# Fitting a minibinder to a bacterial DNA methyltransferase

A tyrosine on one strand of the target marks this binding site, with positively charged side chains and a patch of hydrophobic ones nearby. The target is a bacterial DNA methyltransferase, or possibly one domain of it, and the binder is a 69-residue minibinder. Every structure and outcome here comes from computation, and nothing is measured in an experiment.

Target sequence: MTKLYNLKRQKQTRRRLRRDRTKAEAILWSRLRNRQLGYKFRRQYGIGKYVVDFCCPSVKLVVELDGGIHNSPEQAIKDRRRQKFLEDLGLRVKRYLNKDVASNLDDVLKDLFKVCKDLSVGEE

Starting binder: MKEEIKRLLEEVYSYLLYKDYYEFDSYEDALEDAEFQKEIYIKMGDNDTDLLKIMEEAIKLLKEAIKKQ

Predicted starting complex, target first:
């Protein structure tokens, strides 16, 4: 009984997180597209075996959106492998919570612009 | 010149599973992206010489197009 309830709760959580992620991606893209921060971003961008949420190639930046809940050791290992793969290729990885994109978008954009600017100064 | 460059870039992105995004604002934008993908490909240690040749040809044509502007 308790195990079946927990499985139903986990399935509902996974569906909600997928919907929140899709919405957060659309929100952030609406402000990144067309060089609105002064940098060219690409969405759903292939890097090796991964497809990343956003990439700014000129400053070697990957942006990933995250649900913020990390309840599985297996998922934690996969996330670290993904991040290490990207970082070993010389890419900076910035992660933002889906809820922050939805509710604190201006702060996300300010942080992202500062990251891009700092990376562009360091790129020669 | 656009059609050949577009075709080469589509082949690169199809191979890298990034097939839904082939639009570029300019030749300079496309060149930046192609050089980035080539750098990534080399760093991965992949030895598929056919893909590397396609990347290099696209970069060559993009540089030529930029000079003609």
């Amino acid at each position: 009984m308790t195990k079946l309830y927990n499985l139903k709760r986990q399935k509902q959580t996974r569906r909600r997180l997928r919907r929140d992620r899709t919405k957060a991606e659309a929100i952030l893209w609406s402000r990144l597209r067309n060089r609105q921060l002064g940098y060219k971003f690409r969405r759903q961008y292939g890097i090796g075996k991964y497809v990343v949420d956003f990439c700014c190639p000129s400053v070697k930046l990957v942006v990933e959106l995250d649900g913020g809940i990390h309840n599985s050791p297996e998922q934690a290992i996969k996330d670290r492998r993904r991040q290490k793969f990207l970082e070993d290729l010389g890419l900076r990885v910035k992660r933002y919570l889906n809820k922050d994109v939805a509710s604190n978008l201006d702060d996300v954009l300010k942080d992202l612009f500062k990251v891009c600017k700092d990376l562009s100064v360091g790129e020669e | 010149m656009k059609e050949e460059i577009k075709r080469l870039l589509e082949e690169v992105y199809s191979y890298l599973l990034y097939k839904d995004y082939y639009e570029f604002d300019s030749y300079e934008d496309a060149l930046e992206d192609a050089e980035f993908q080539k750098e990534i490909y080399i760093k991965m240690g992949d030895n598929d010489t056919d893909l590397l040749k396609i990347m290099e040809e696209a970069i060559k044509l993009l540089k030529e197009a930029i000079k003609k502007q």

The binder meets the site mainly through its second helix and the loop before it. All mutations are in the binder, and each mutant is compared with the parent sequence, meaning the best design so far.

## L16->N and F36->L

L16, in helix 1, only grazes target G46 and G48. F36, in helix 2, packs against target Y45, C55, P57 and L91. What happens with asparagine and leucine in their places?

Result: The modelled interaction gets weaker. The binder shifts, N16 settles against target G46, and L36 touches target Y45, P57 and K60 but misses C55 and L91. Leucine probably fills less of this hydrophobic surface than a ring does, though L16->N may also contribute.

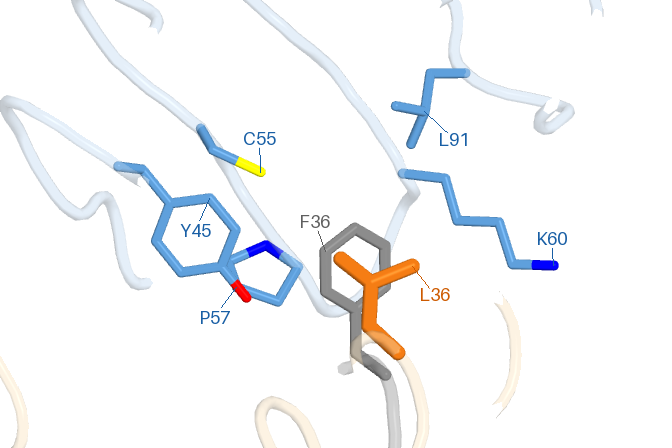
F36->L beside target Y45, C55, P57, K60 and L91, with the old side chain gray, the new one orange and the target's residues blue. These views use one predicted model apiece and draw its polar contacts as dashes; the text goes by what most predictions agree on, which may be fewer bonds.

## D25->K, F36->I and I40->R

Loop residue D25 forms salt bridges with target R35 and K40, while F36 and I40 both touch target L91, and I40 also L89. How do two positive charges and a branched side chain fare here?

Result: The modelled interaction gets much weaker, with no reliable placement of the binder. K25 would face like charges, R40 would bring charge against leucines, and I36 lacks the ring. Any of these could be responsible.

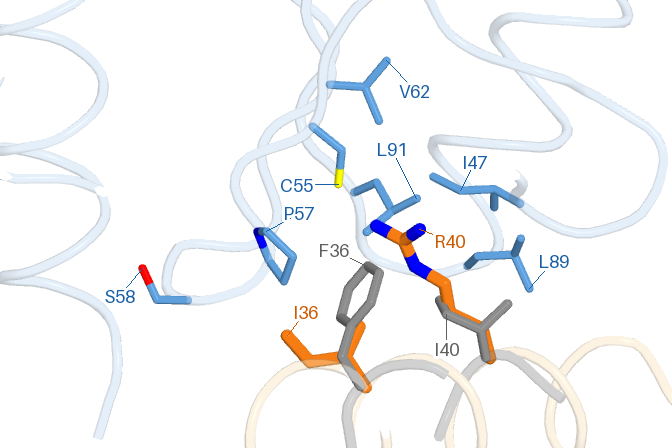
F36->I and I40->R, overlaid on the parent's pose, near target I47, C55, P57, L89 and L91.

## F24->D, D29->Y and E32->N

Loop residue F24 rests on target R42. In helix 2, D29 pairs with target R35 and R42, and E32 touches target S58. What does rearranging these charges do?

Result: The modelled interaction is about as strong as before. In a shifted pose, D24 pairs with target K40, Y29 hydrogen-bonds to target R35, and N32 keeps the contact with target S58. Binder D25 switches to target R42, suggesting that these basic residues accept several arrangements of partners.

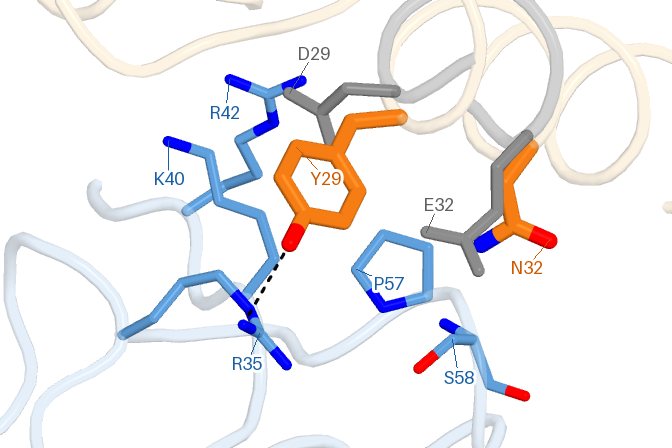
D29->Y and E32->N near target R35, K40, R42, P57 and S58.

## Y18->F, E32->Y and D33->S

Loop residue Y18 lies on target Y45 and G46, and E32 on target S58. D33, in helix 2, forms a salt bridge with target R42 and a hydrogen bond with target Y45. What follows from changing all three?

Result: The modelled interaction becomes far weaker, and the binder's position is uncertain. Serine is short and uncharged, so it is unlikely to do both of aspartate's jobs, but the other mutations could matter too.

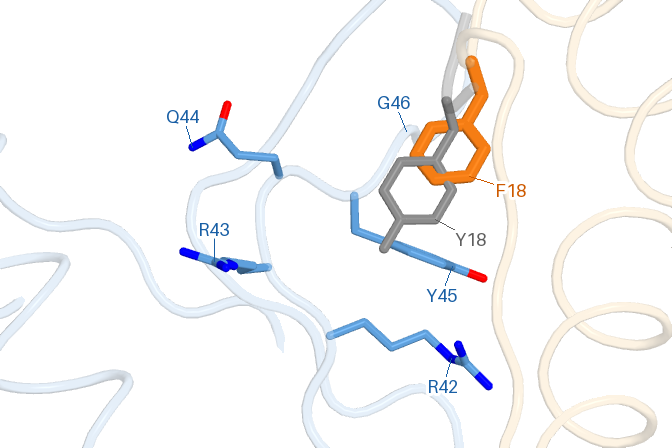
Y18->F beside target R42, R43, Q44, Y45 and G46.

## F24->K, F36->V and K43->W

F24 touches target R42, and F36 covers the patch beside target Y45. K43, in helix 2, hydrogen-bonds to the backbone of target L89 but lies near the like charge of target K60. How does this trio of replacements behave?

Result: A much weaker modelled interaction, without a dependable pose. Valine covers little surface, tryptophan may be unable to keep lysine's hydrogen bond, and K24 adds positive charge near an arginine. Their effects cannot be separated.

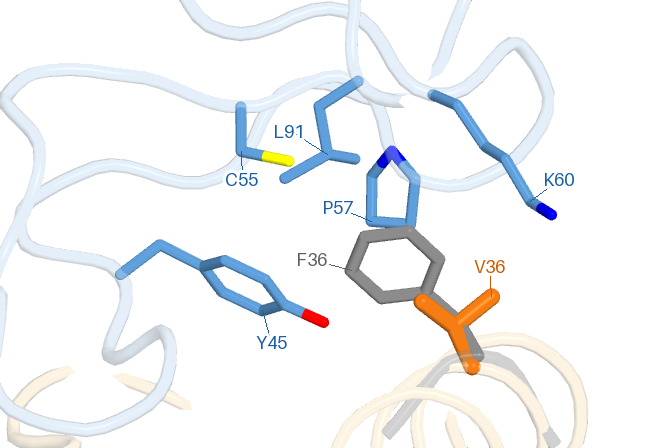
F36->V among target Y45, C55, P57, K60 and L91.

## Y13->D and E39->K

Y13, in helix 1, has no lasting target contact. E39, in helix 2, forms a salt bridge with target K60. What comes of adding one charge and reversing another?

Result: The modelled interaction weakens. Neither new residue holds onto the target, and the shifted binder loses contacts with target R42 and L89. The missing salt bridge is one candidate, but an aspartate at 13 might instead disturb the binder's own fold.

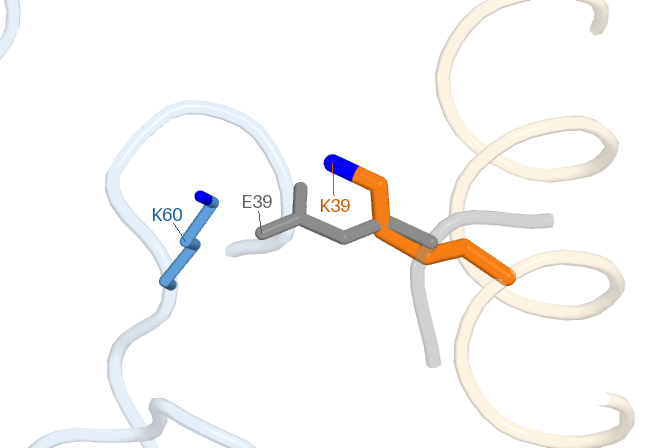
E39->K near target K60.

## F36->I, I40->F and M44->L

These residues form a hydrophobic stripe along helix 2: F36 by target Y45, I40 on target L89 and L91, and M44 on target G48, F85 and L89. What if the stripe stays hydrophobic but changes shape?

Result: The modelled interaction gets far weaker, and no trustworthy pose emerges. Hydrophobicity alone seems insufficient, and a ring at 40 apparently cannot stand in for one at 36.

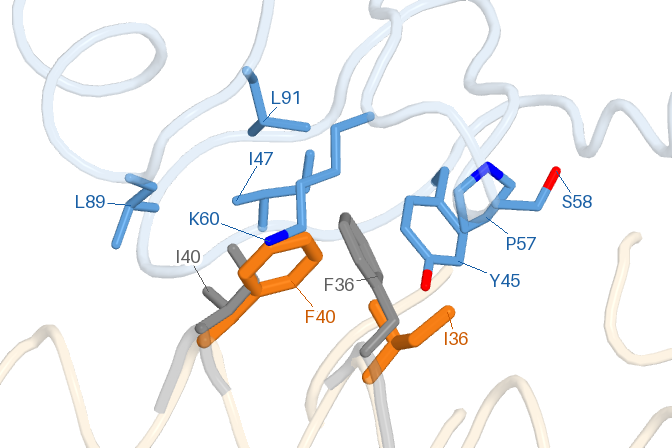
F36->I and I40->F near target Y45, I47, P57, S58, K60, L89 and L91.

## E39->K and M44->L

E39 pairs with target K60, and M44 touches target G48, F85 and L89. How do these two mutations behave together?

Result: The modelled interaction hardly changes. K39 has no stable partner, while L44 still packs on target F85 and L89. The salt bridge thus looks dispensable, which points toward Y13->D in the earlier pair. Likewise, M44->L seems an unlikely main cause of the previous mutant's loss.

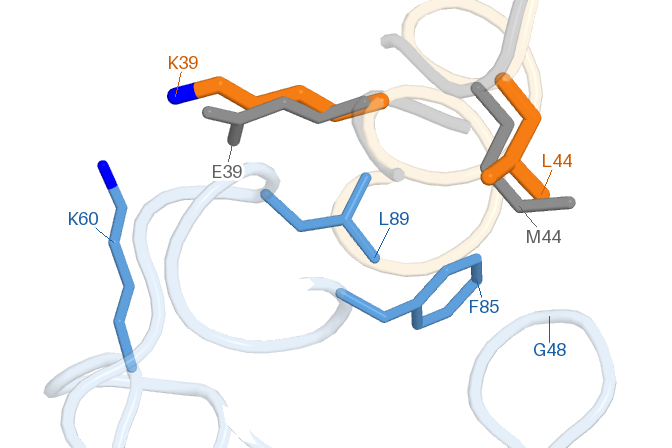
M44->L and E39->K with target G48, K60, F85 and L89.

## L17->G, Y21->Q and K67->A

In the loop, L17 brushes target V51 and Y21 brushes target R42. K67, in helix 3, makes no regular target contact. What do three smaller side chains bring?

Result: The modelled interaction gets stronger, and this mutant becomes the parent sequence. Q21 hydrogen-bonds to the backbone of target G46. As the pose shifts, binder Y18 gains packing on target I47 and a hydrogen bond to the backbone of target G48, although two salt bridges elsewhere are lost. Glycine may let the loop settle against the strand, but no mutation is tested alone.

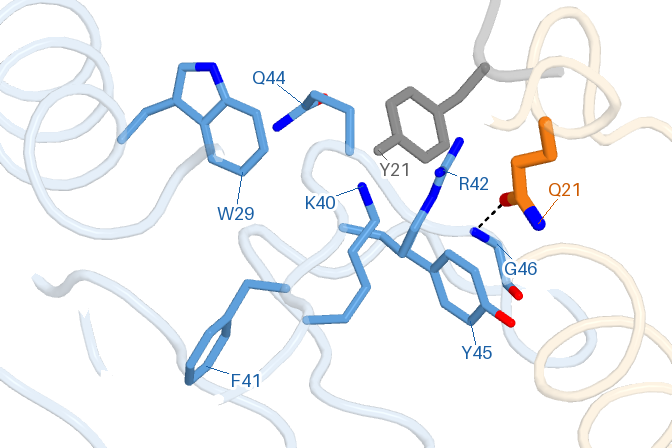
Y21->Q near target K40, R42, Q44, Y45 and G46.

## D33->T and F36->Y

D33 hydrogen-bonds to target Y45, and F36 packs on that ring and on target C55, P57 and L91. What happens with a hydroxyl-bearing residue at each position?

Result: The modelled interaction is much weaker, leaving the binder without a credible pose. Tyrosine may push its hydroxyl into a hydrophobic space, and threonine, like serine, lacks aspartate's carboxylate. Either could explain the loss.

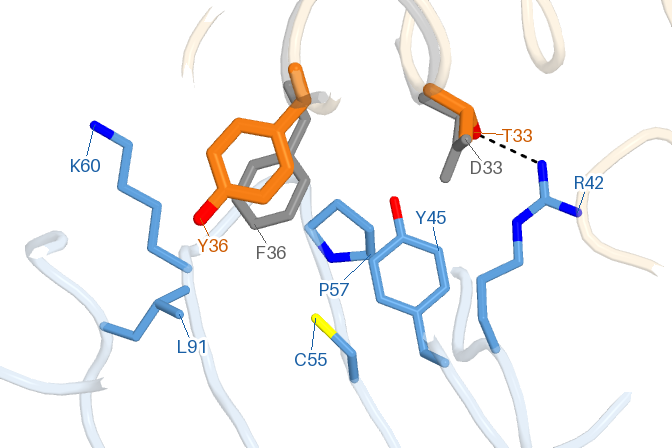
F36->Y and D33->T among target R42, Y45, C55, P57, K60 and L91.

## D20->W and D29->Y

Loop residue D20 has no consistent target partner, while D29 pairs with target R35 and touches target K40. What is the effect of trading both acids for aromatics?

Result: The modelled interaction holds level. W20 finds no partner either. Y29 hydrogen-bonds to target R35 and packs along it and target K40, plausibly compensating for the salt bridge.

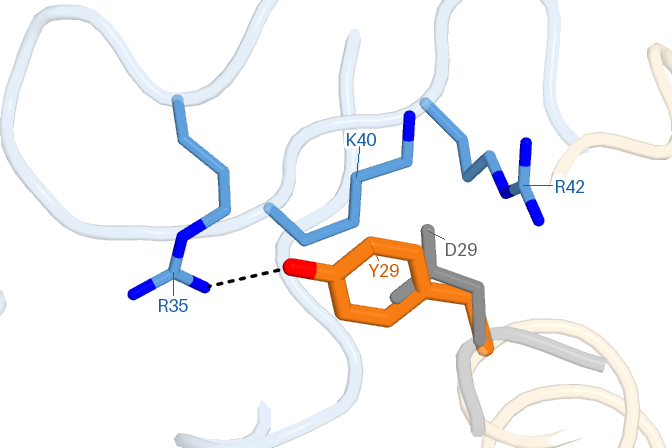
D29->Y beside target R35, K40 and R42.

## F24->Q and M44->F

F24 lies on target R42, and M44 now touches target G48 and F85. What if one position loses a ring and the other gains one?

Result: There is little change in the modelled interaction. Q24 lets go of the target, while F44 keeps methionine's partners. The ring at 24 appears optional, and position 44 seems to accept several hydrophobic shapes.

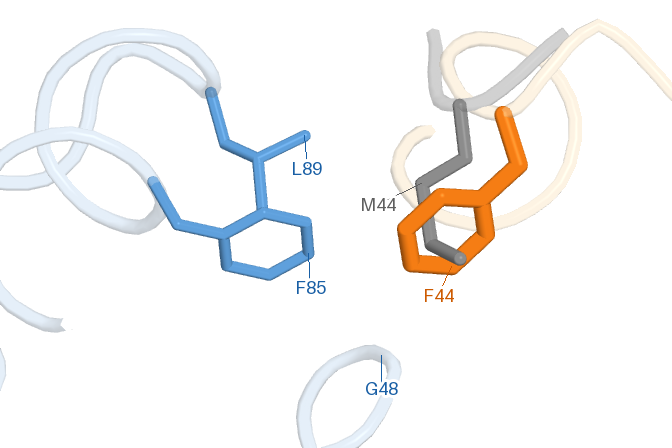
M44->F next to target G48, F85 and L89.

## Y18->N, E39->D and D46->G

Y18 lies along target G46, I47 and G48, hydrogen-bonding to the backbone of the last. E39 pairs with target K60, and binder loop residue D46 has no fixed partner. What does shortening all three do?

Result: The modelled interaction gets weaker. N18 reaches only target G46, where it makes a backbone hydrogen bond, and neither D39 nor G46 of the binder engages the target. Since the salt bridge at 39 has proved expendable, reduced coverage of the strand is the likelier cause.

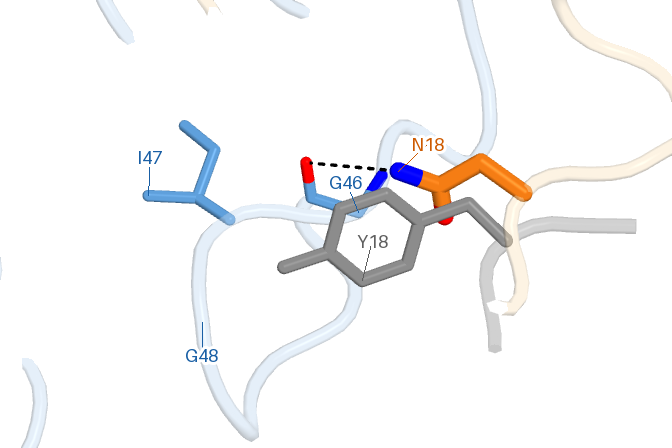
Y18->N along target G46, I47 and G48.

## E32->T and I54->V

E32 touches target S58, while I54, in helix 3, makes no sustained target contact. How do threonine and valine compare?

Result: A stronger modelled interaction makes this the new parent sequence. T32 packs on target P57 as well as S58, and binder F36 adds contacts with target I47 and K60. Threonine's methyl group may suit the proline ring, although an indirect effect of V54 remains possible.

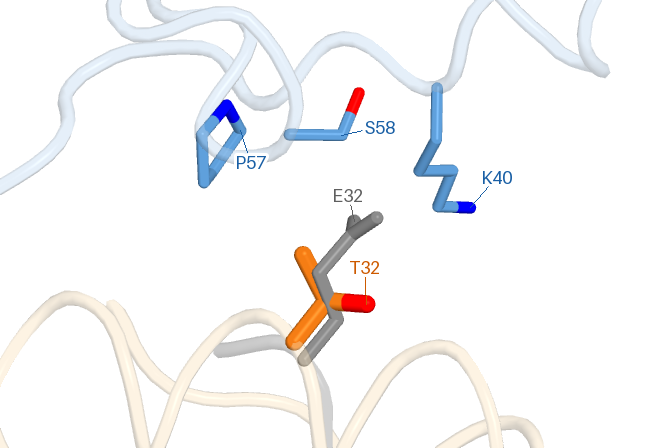
E32->T near target K40, P57 and S58.

## I40->F and M44->N

I40 sits on target L89 and L91, and M44 in this parent rests on target G48. What happens when the first grows and the second turns polar?

Result: The modelled interaction weakens sharply. F40 still touches both leucines, but N44 only skims target G48 and F85. The pose shifts, and binder Y18 loses its packing on target I47 and its hydrogen bond to target G48. The ring may be too bulky, the amide too polar, or both.

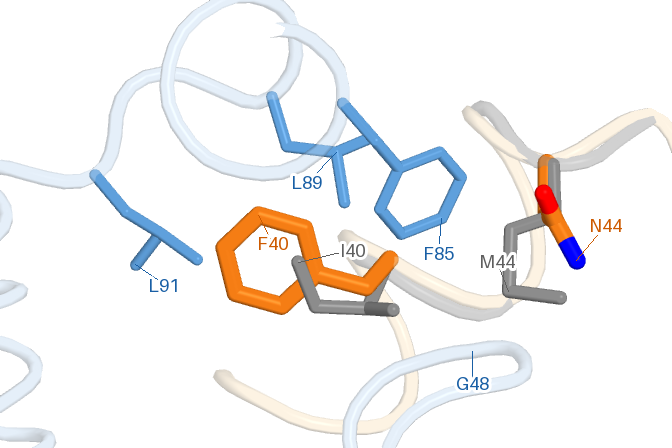
I40->F and M44->N near target G48, F85, L89 and L91, with the parent overlaid on the mutant's pose.

## K19->P and E35->K

Neither K19, in the loop, nor E35, in helix 2, has a steady target partner. What do a proline and a charge reversal do here?

Result: The modelled interaction stays much the same. Both new residues remain out of contact, and the loop appears to accommodate proline.

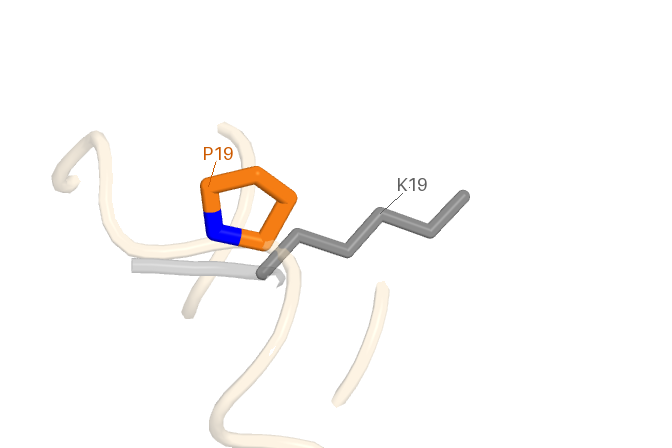
K19->P, with no target residue close enough to show.

## E10->V, Y15->R and I40->L

E10 and Y15, in helix 1, have no lasting target contacts, while I40 packs on target L89 and L91. What follows from replacing the first two and moving the branch point of the third?

Result: The modelled interaction strengthens, and all three mutations pass into the parent sequence. L40 keeps both leucines and also reaches target I47, while binder Q21 and F24 gain contacts with target R42. Leucine's shape and helical preference are plausible reasons, though V10 and R15 could help without touching the target.

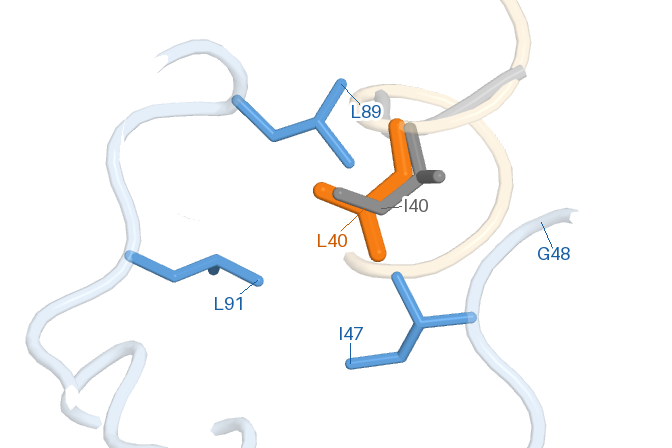
I40->L among target I47, G48, L89 and L91.

## E35->K, E39->D and T49->P

Of these, only E39 has a regular target partner, K60. E35 lies in helix 2 and T49 in helix 3. What does this combination do?

Result: No real change appears in the modelled interaction. The shorter D39 scarcely reaches target K60, and the other two stay uninvolved, again suggesting that this salt bridge contributes little.

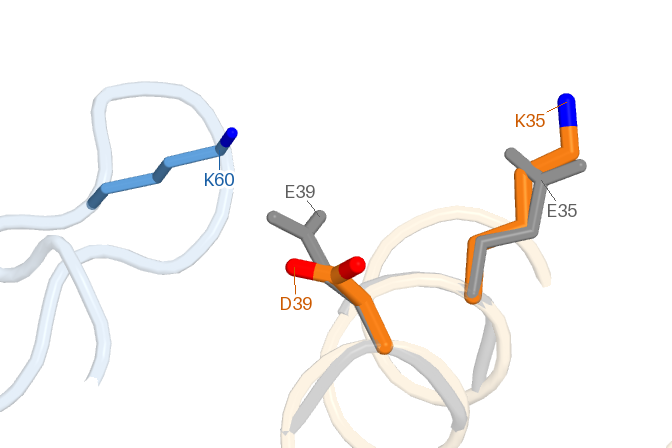
E39->D and E35->K near target K60.

## K19->P and E56->D

Loop residue K19 and helix 3 residue E56 both lack stable target contacts. How does proline fare alongside a shorter acid?

Result: The modelled interaction is essentially unchanged. Neither new residue engages the target, and binder Y18 loses its packing on target G48 at no evident cost.

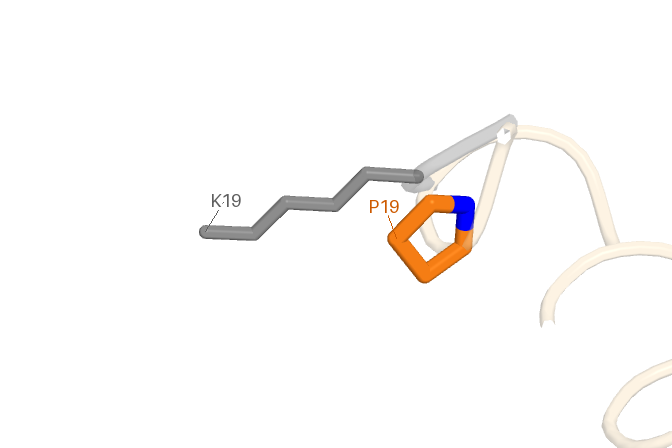
K19->P, with no target residue within drawing range.

## What the target wants from a binder

The best design carries E10->V, Y15->R, L17->G, Y21->Q, E32->T, I40->L, I54->V and K67->A. Its modelled interaction is far stronger than the starting binder's, and its interface is predicted with confidence.

Final binder: MKEEIKRLLVEVYSRLGYKDQYEFDSYEDALTDAEFQKELYIKMGDNDTDLLKVMEEAIKLLKEAIAKQ

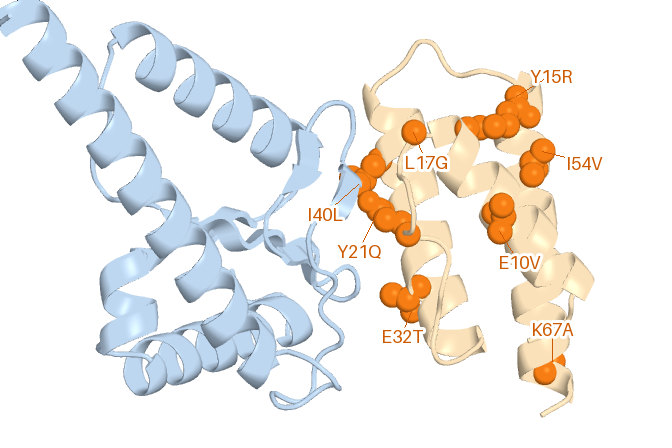
The final complex, with the target pale blue, the binder pale orange and the side chains that differ from the start as orange spheres.

The predictions favor a helix that surrounds target Y45, with binder F36 packing on it and D33 and Q37 hydrogen-bonding to it. D33 also pairs with target R42. Every mutant replacing F36 or D33 has a weaker modelled interaction, although each carries other mutations, and Q37 is untested.

Further along that helix, they favor threonine at 32 against target P57 and S58, leucine at 40 against target I47, L89 and L91, and methionine, leucine or phenylalanine at 44 near target F85. In the binder's loop, they favor Y18 and Q21, following G17, hydrogen-bonding to the backbone of target G48 and G46.

The charged rim looks more forgiving: binder position 29 accepts aspartate or tyrosine beside target R35, and the salt bridge to target K60 is optional. On the same grouped evidence, the predictions argue against reshaping F36, removing the acid at 33, putting arginine or phenylalanine at 40, making 44 polar, or placing lysines at 24 and 25 opposite the target's basic loop.